Mutating a nanobody against a LysR family regulator

The target is a LysR family transcriptional regulator from Enterobacterales, possibly a single domain of it.

Target sequence: MLANLEVKWLYDVIALEESRSFTLAAKARNISQSSFSRRIQSLEASLGFSIFDRSANPLQLTNRGKIFVGYARNMLDDMDFSDQPY

Starting nanobody, numbered sequentially like the target: QVQLVESGGGLVQAGASLRLSCAASGSLRSILIFEMGWYRQAPGKQRELVAAINAFTDATNYADSVKGRFTISRDRAKNMVYLQMNSLKPEDTAVYYCNFRYFRGLSYEESWGQGTQVTVSS

In silico complex, binder last:
């Protein structure tokens, strides 16, 4: 059964999409590569589809992954504006 | 919230065809749909999957009892989902429900229509 998304997963997938490297993305997210990889795997398991094609070198997004990352980027843009102090 | 309205049900004789339609409306902004499908429920039975379509790839999945007779399709521009039902049998008699599975923001949601009755007489 699908569960709600967590904000950290949105940042995780964007970092991985931009760097195309689990090592670099984990560094950008300030966690170990193994923890980062497990978080991505957990997200993909929750969604029921792969976001990233790990067999590709360099790492590529799946077609479903491109749609999900676009969704994640839009959501974070909206939240960044909402977080501005007034 | 996505609102779903089914149409196209009715009373037909065995061997006939019907086409069900499902219209999605309401708050469609900022959602990510994963799956659209048709379920049915006959009196005294549990609701069962009839056909589903993956929103990203258009891959389809059918219950064994309807394979080769039913076809699910969709119109992306109109937010419509269809079920073409051919070679109808009395066993297909049920209320047919449309279902969308999606995220709204961070929240997982499912929407169901109110259903449309299909009755197949022998």
């Amino acid at each position: 059964m699908l569960a709600n998304l967590e904000v950290k997963w949105l940042y995780d997938v964007i970092a991985l999409e931009e760097s195309r490297s689990f090592t670099l993305a984990a560094k950008a997210r300030n966690i170990s590569q193994s923890s980062f990889s497990r978080r991505i795997q957990s997200l993909e398991a929750s969604l029921g589809f792969s976001i990233f094609d790990r067999s590709a070198n360099p790492l590529q997004l799946t077609n479903r992954g491109k749609i999900f990352v676009g969704y994640a980027r839009n959501m974070l843009d909206d939240m960044d504006f909402s977080d501005q102090p007034y | 919230q996505v609102q779903l309205v089914e149409s196209g049900g009715g009373l037909v004789q065995a061997g006939a065809s019907l086409r069900l339609s499902c219209a999605a409306s309401g708050s469609l902004r900022s959602i990510l749909i994963f799956e659209m499908g048709w379920y049915r429920q006959a009196p005294g039975k549990q609701r069962e999957l009839v056909a589903a379509i993956n929103a990203f790839t258009d891959a389809t999945n059918y219950a064994d009892s309807v394979k080769g007779r039913f076809t699910i399709s969709r119109d992306r521009a109109k937010n419509m989902v269809y079920l073409q039902m051919n070679s109808l049998k009395p066993e297909d008699t049920a209320v047919y429900y449309c279902n969308f599975r999606y995220f709204r923001g961070l929240s997982y949601e499912e929407s169901w229509g109110q259903g449309t009755q299909v009755t197949v007489s022998s």

Every structure and binding effect described here is a computational prediction, not a measurement.

Does N54P+L106I undermine what the starting nanobody, our first template, already does well against the target?

Prediction: Yes, it undermines it, and the template stays. Binder N54 in CDR2 only grazes target R64, while binder L106 in CDR3 forms a backbone-to-backbone hydrogen bond with target L5 and rests against L5, L10 and M75. The candidate has no reliable placement on the target. Proline restricts the backbone and isoleucine branches close to it, so either could be responsible.

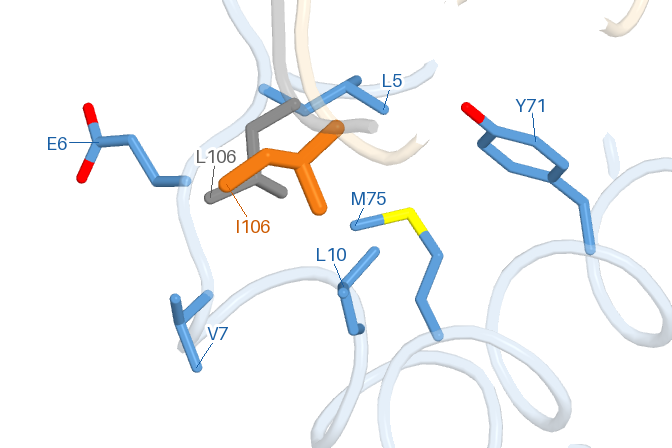
L106I overlaid on the template's pose, with the old side chain gray, the new one orange and target residues, including L5, L10 and M75, blue. Only one of the repeated predictions is pictured each time, with dashes for its possible hydrogen bonds; a bond that most other predictions lack is treated as absent in the text.

May I ask whether Y108N reduces the binder's hold on the target?

Prediction: No, the hold is about the same, and Y108 stays. This CDR3 tyrosine lies against target L2, and its backbone hydrogen-bonds to target N4. Asparagine keeps that bond and trades the packing for a hydrogen bond to the L2 backbone, while binder F103 and L106 pick up contacts with target L2 and V7, respectively. The ring appears replaceable.

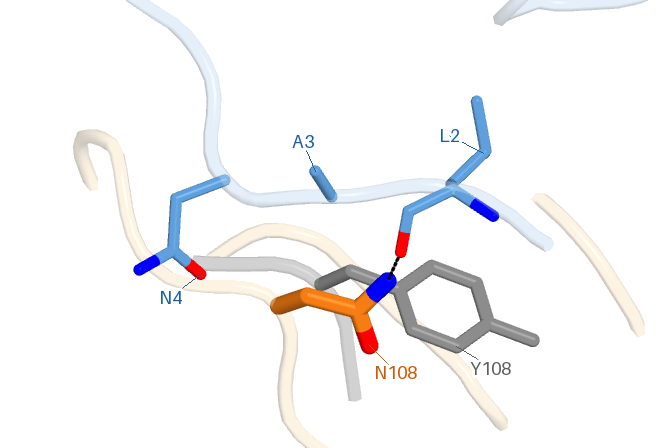
Y108N beside target L2, A3 and N4.

Frankly, is L106G+Y108H bad news for binding?

Prediction: Yes, binding suffers, and neither mutation is kept. Glycine removes the leucine that sits against target L5, L10 and M75, and histidine puts a more polar ring where tyrosine meets target L2. No dependable pose emerges. Since position 108 tolerates asparagine, the missing leucine is the likelier cause, though this pair cannot establish that.

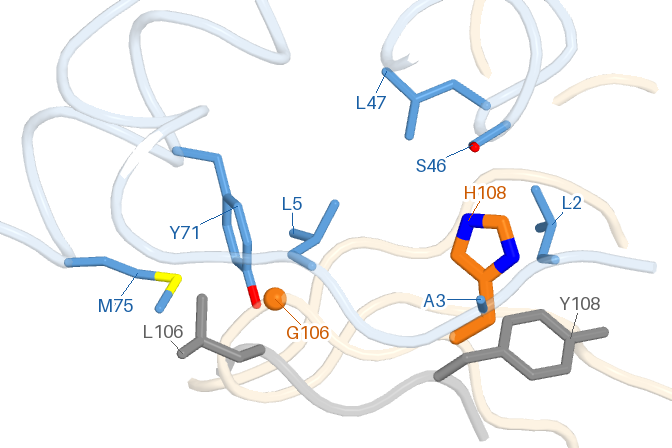
L106G+Y108H overlaid on the template's pose, with target residues including L2, L5 and M75.

What does G105T do to complex formation?

Prediction: Complex formation is disfavoured, so glycine stays. The backbone of binder G105, in CDR3, hydrogen-bonds to Y71 on a target helix. With threonine, the binder's position becomes uncertain. A branched side chain may crowd this close approach or resist a backbone shape that glycine adopts easily.

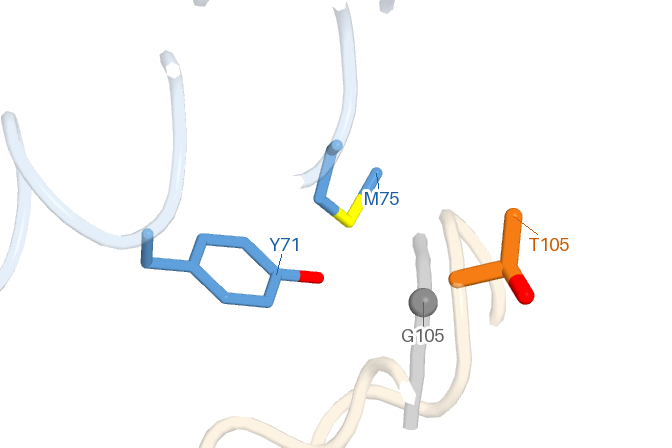
G105T near target Y71 and M75.

How does T57E stack up against the template on binding?

Prediction: Ahead of it, and this candidate becomes the template. Binder T57 in CDR2 leans on target R64, whereas glutamate only brushes it, so closer packing does not explain the gain. A negative side chain near the positive arginine may provide an attraction that threonine cannot.

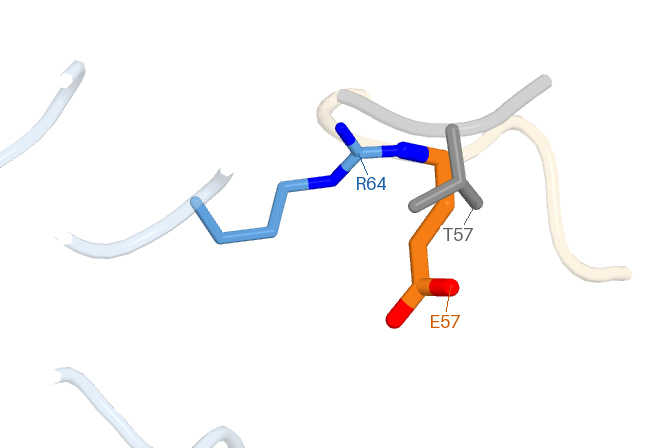
T57E beside target R64.

What happens to affinity when G105S is introduced?

Prediction: Affinity falls, and the mutation is dropped. Glycine's backbone bond to target Y71 gives way to an unsettled pose. Serine is small and unbranched, so threonine's branching cannot be the whole problem at this position. Even a modest side chain may be too much.

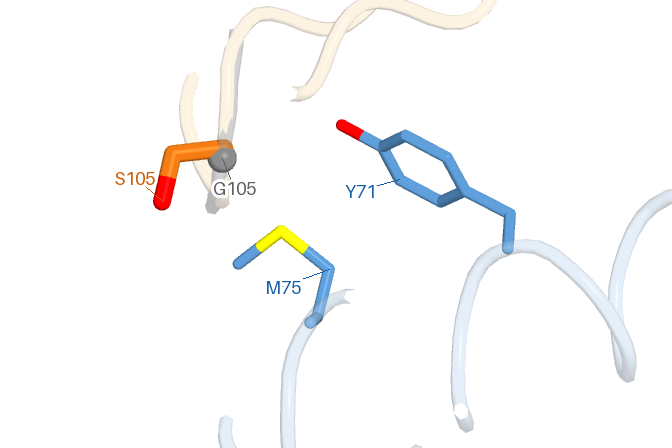
G105S near target Y71 and M75.

Does R101H+L106F undermine the template's fit to the target?

Prediction: Yes, it does, and the template is unchanged. Binder R101 in CDR3 has no lasting target contact, while L106 in this template nestles against target L5, V7, L10 and M75. The candidate cannot be placed with confidence. Phenylalanine may suit that patch poorly, or losing the arginine may alter the loop, and the effects cannot be separated.

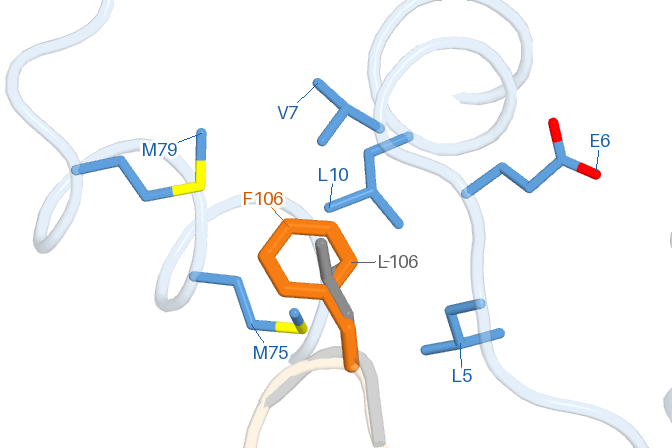
L106F among target residues including L5, V7, L10 and M75.

If you don't mind my asking, does G105D loosen the hold on the target?

Prediction: Yes, the hold is reduced, and G105 remains. Where glycine bonds through its backbone to target Y71, aspartate leaves no convincing arrangement. Threonine, serine and aspartate all fare poorly, which suggests a need for glycine's small size or flexibility more than a problem with charge.

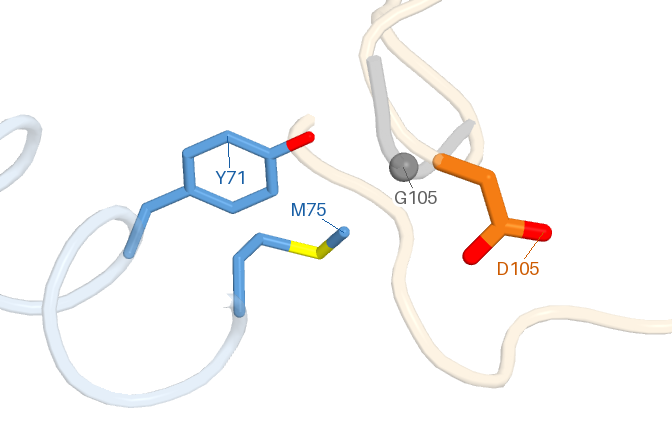
G105D near target Y71 and M75.

In plain terms, is E57T+D58G bad news for binding?

Prediction: Yes, binding suffers greatly, and the pair is discarded. Both acidic CDR2 residues lightly touch target R64, and without them the pose is unresolved. Removing negative charge beside the arginine is a plausible cause, as is a floppier loop. The starting design has a defined pose with T57, so D58G probably contributes.

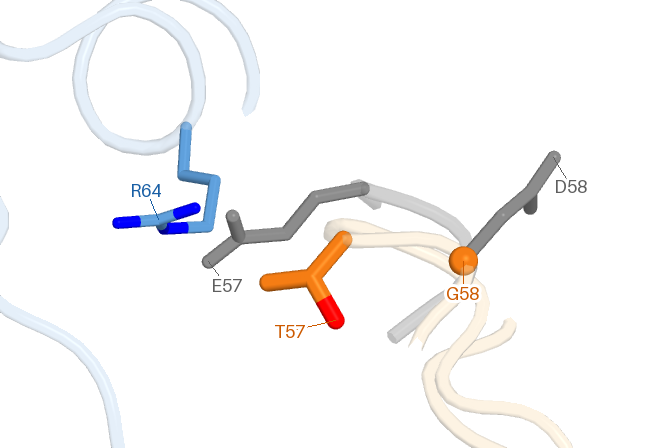
E57T+D58G beside target R64.

What outcome does L106Y have for complex formation?

Prediction: Complex formation is disfavoured, so leucine stays. Tyrosine preserves the backbone bond to target L5 and still touches L5, V7, L10 and M75, so the contacts alone do not explain the decline. A rigid ring with a polar hydroxyl may fit this greasy patch less comfortably than leucine.

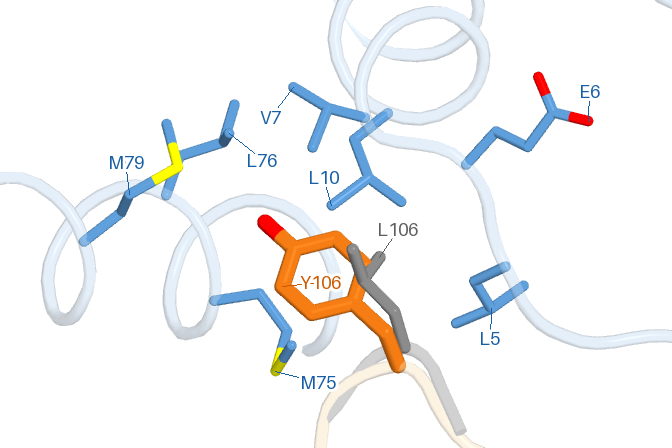
L106Y among target residues including L5, V7, L10 and M75.

How does L106G compare with the template on binding?

Prediction: Far behind it, and the template stands. Glycine could in principle still make the backbone bond to target L5, but it has no side chain to cover L5, V7, L10 and M75, and no stable placement is found. Together with the tyrosine result, this suggests that the patch needs both hydrophobic bulk and a suitable shape.

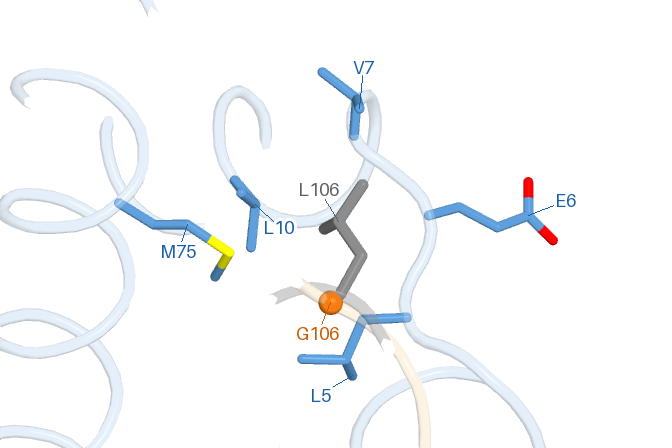
L106G overlaid on the template's pose, near target L5, V7, L10 and M75.

What happens to affinity with F103G?

Prediction: Affinity falls sharply, so F103 is retained. In the template, this CDR3 phenylalanine lies against target L5, L47 and Y71, and its backbone hydrogen-bonds to Y71. The glycine candidate has no trustworthy pose. The ring probably anchors the loop by bridging the target's N-terminal stretch and its helices.

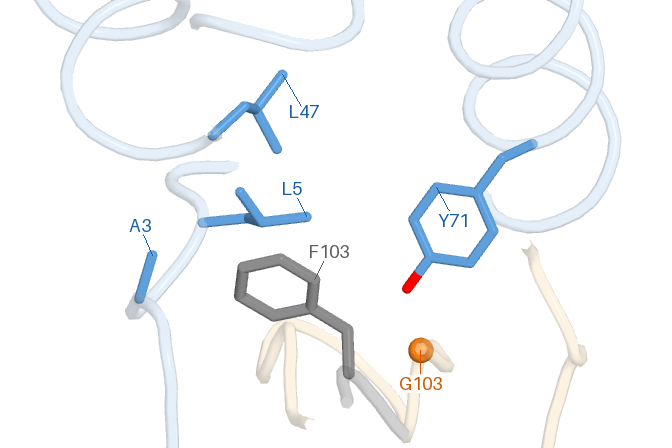
F103G with target A3, L5, L47 and Y71.

Does S30L undermine what the template does well?

Prediction: No, it builds on it, and this candidate becomes the template. Binder S30 in CDR1 only skims target Y71. Leucine extends along that helix to rest on N74, M75 and D78, and its backbone hydrogen-bonds to Y71. Salt bridges also appear between binder R29 and target D78, and between binder E57 and target R64. The larger, nonpolar side chain seems to cover more surface and help seat the binder.

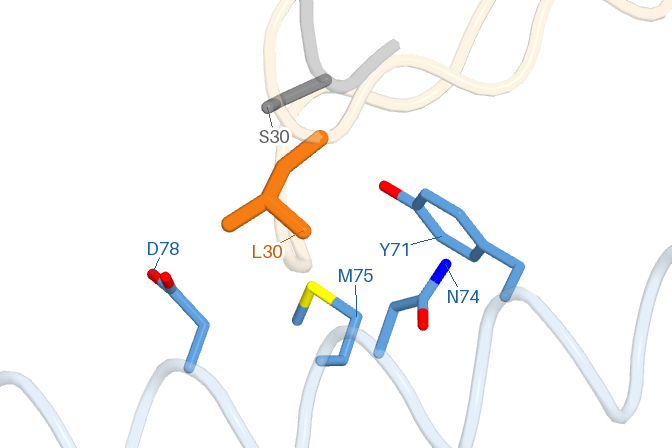
S30L beside target Y71, N74, M75 and D78.

Might I ask whether L28F+F34I reduces the hold on the target?

Prediction: No, the hold becomes much firmer, and both CDR1 mutations enter the template. Binder position 28 makes no consistent target contact as either leucine or phenylalanine. F34 sits against target L2, whereas I34 only grazes L2 and F49. Binder E57 also loses its packing against target R64, though the salt bridge persists. These contacts do not account for the gain. A change in loop shape might, but neither mutation can be credited alone.

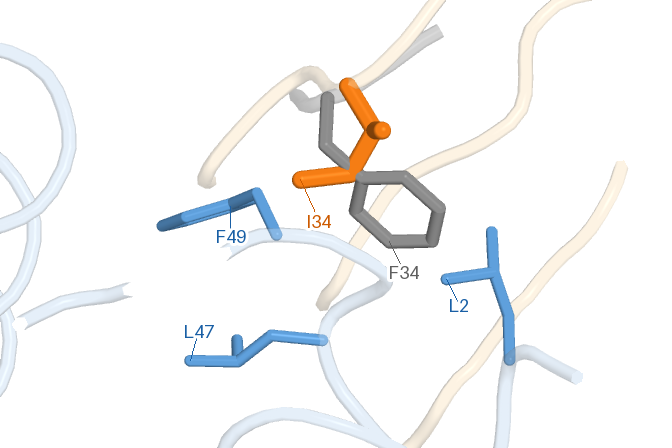
F34I near target L2, L47 and F49.

Honestly, is I34L bad news for binding?

Prediction: No, it is neutral news, and I34 stays. Leucine makes fuller contact with target L2 than isoleucine does with either L2 or F49, without a clear benefit. This CDR1 position seems to accept either aliphatic shape.

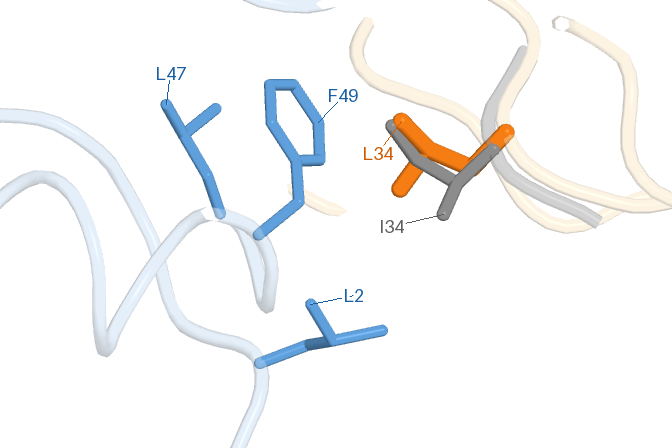
I34L near target L2, L47 and F49.

What does S107T mean for complex formation?

Prediction: Complex formation is essentially unaffected, and the template keeps serine. Both residues at this CDR3 position make only glancing contact with target N4. The added methyl group apparently finds little to grip or to clash with.

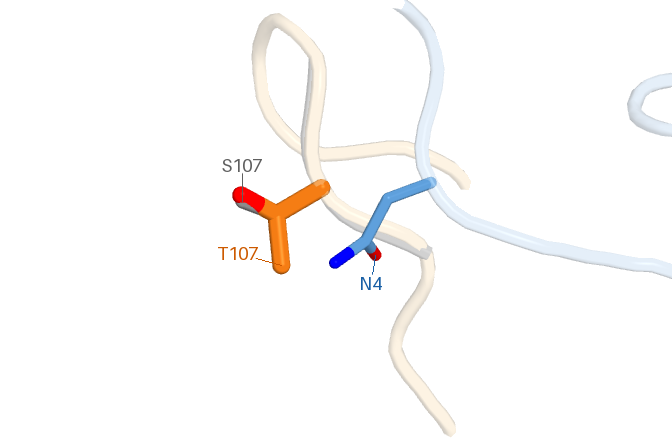
S107T beside target N4.

Where does L32V stand against the template on binding?

Prediction: Far behind it, so L32 stays. Valine still touches target Y71, as this CDR1 leucine does, but binder L30 loses its contact with target N74 and binder F103 loses its backbone bond to Y71. The shorter, beta-branched side chain may shift how both CDR1 and CDR3 sit around the tyrosine.

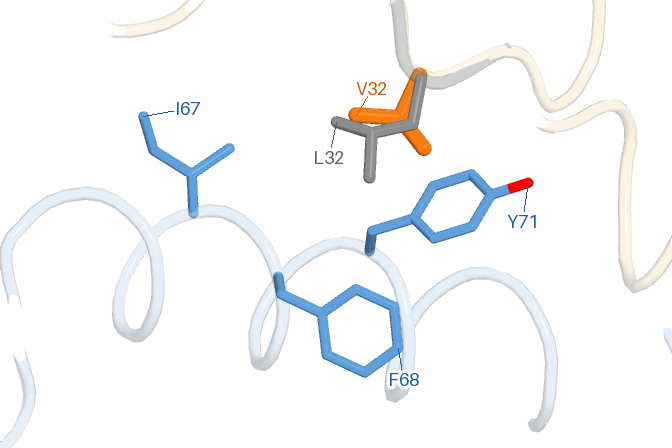
L32V with target I67, F68 and Y71.

What happens to affinity when R29L+L32V is introduced?

Prediction: Affinity falls steeply, and neither mutation is kept. In CDR1, R29L removes the charge that pairs with target D78, and L32V shortens the side chain against target Y71. No clear pose remains. L32V alone already brings a large predicted loss, so the salt bridge's own worth is uncertain.

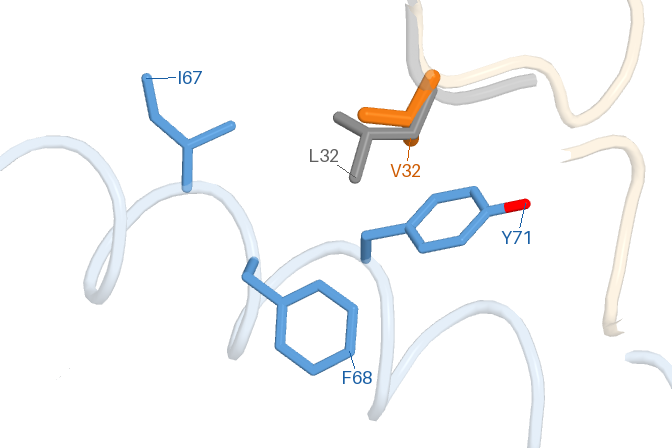
L32V in the R29L+L32V candidate, with target I67, F68 and Y71.

The best design overall carries L28F+S30L+F34I+T57E. It is predicted to bind far better than the starting nanobody, and its modelled interface is well defined.

Final sequence: QVQLVESGGGLVQAGASLRLSCAASGSFRLILIIEMGWYRQAPGKQRELVAAINAFEDATNYADSVKGRFTISRDRAKNMVYLQMNSLKPEDTAVYYCNFRYFRGLSYEESWGQGTQVTVSS

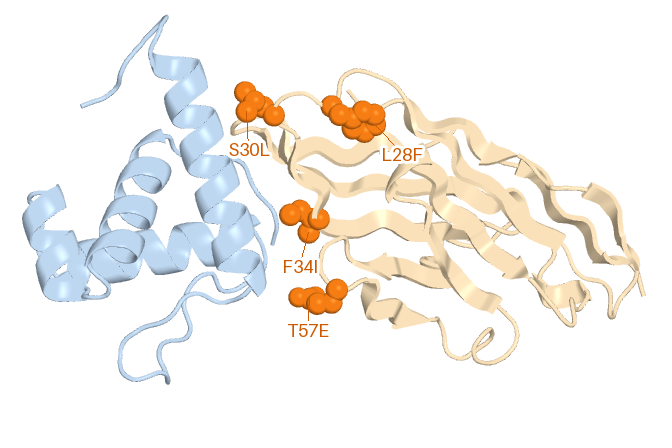
The whole final complex, with the target pale blue, the binder pale orange and side chains that differ from the start shown as orange spheres.

What does this target want from a binder?

The predictions favour a close hydrophobic fit around target Y71 and the nonpolar residues near the target's N-terminus. In CDR3, that means phenylalanine at 103 against target L5, L47 and Y71, glycine at 105 with its backbone bonded to Y71, and leucine at 106 against target L5, V7, L10 and M75. In CDR1, they favour leucine at 32 on Y71 and leucine at 30 along the same helix. Binder F56 in CDR2 also rests on target F49, R64 and I67, though no candidate tests it.

Complementary charges accompany this core. Glutamate at binder position 57 is favoured beside target R64, and binder R29 pairs with target D78, although its contribution is not isolated. F28 and I34 are favoured as a pair, for reasons that remain unclear. There is some freedom for leucine at 34, threonine at 107 and asparagine at 108.

The predictions argue against replacing G105, cutting F103 or L106 back to glycine, putting tyrosine at 106, shortening L32 to valine, and removing both acidic residues at binder positions 57 and 58.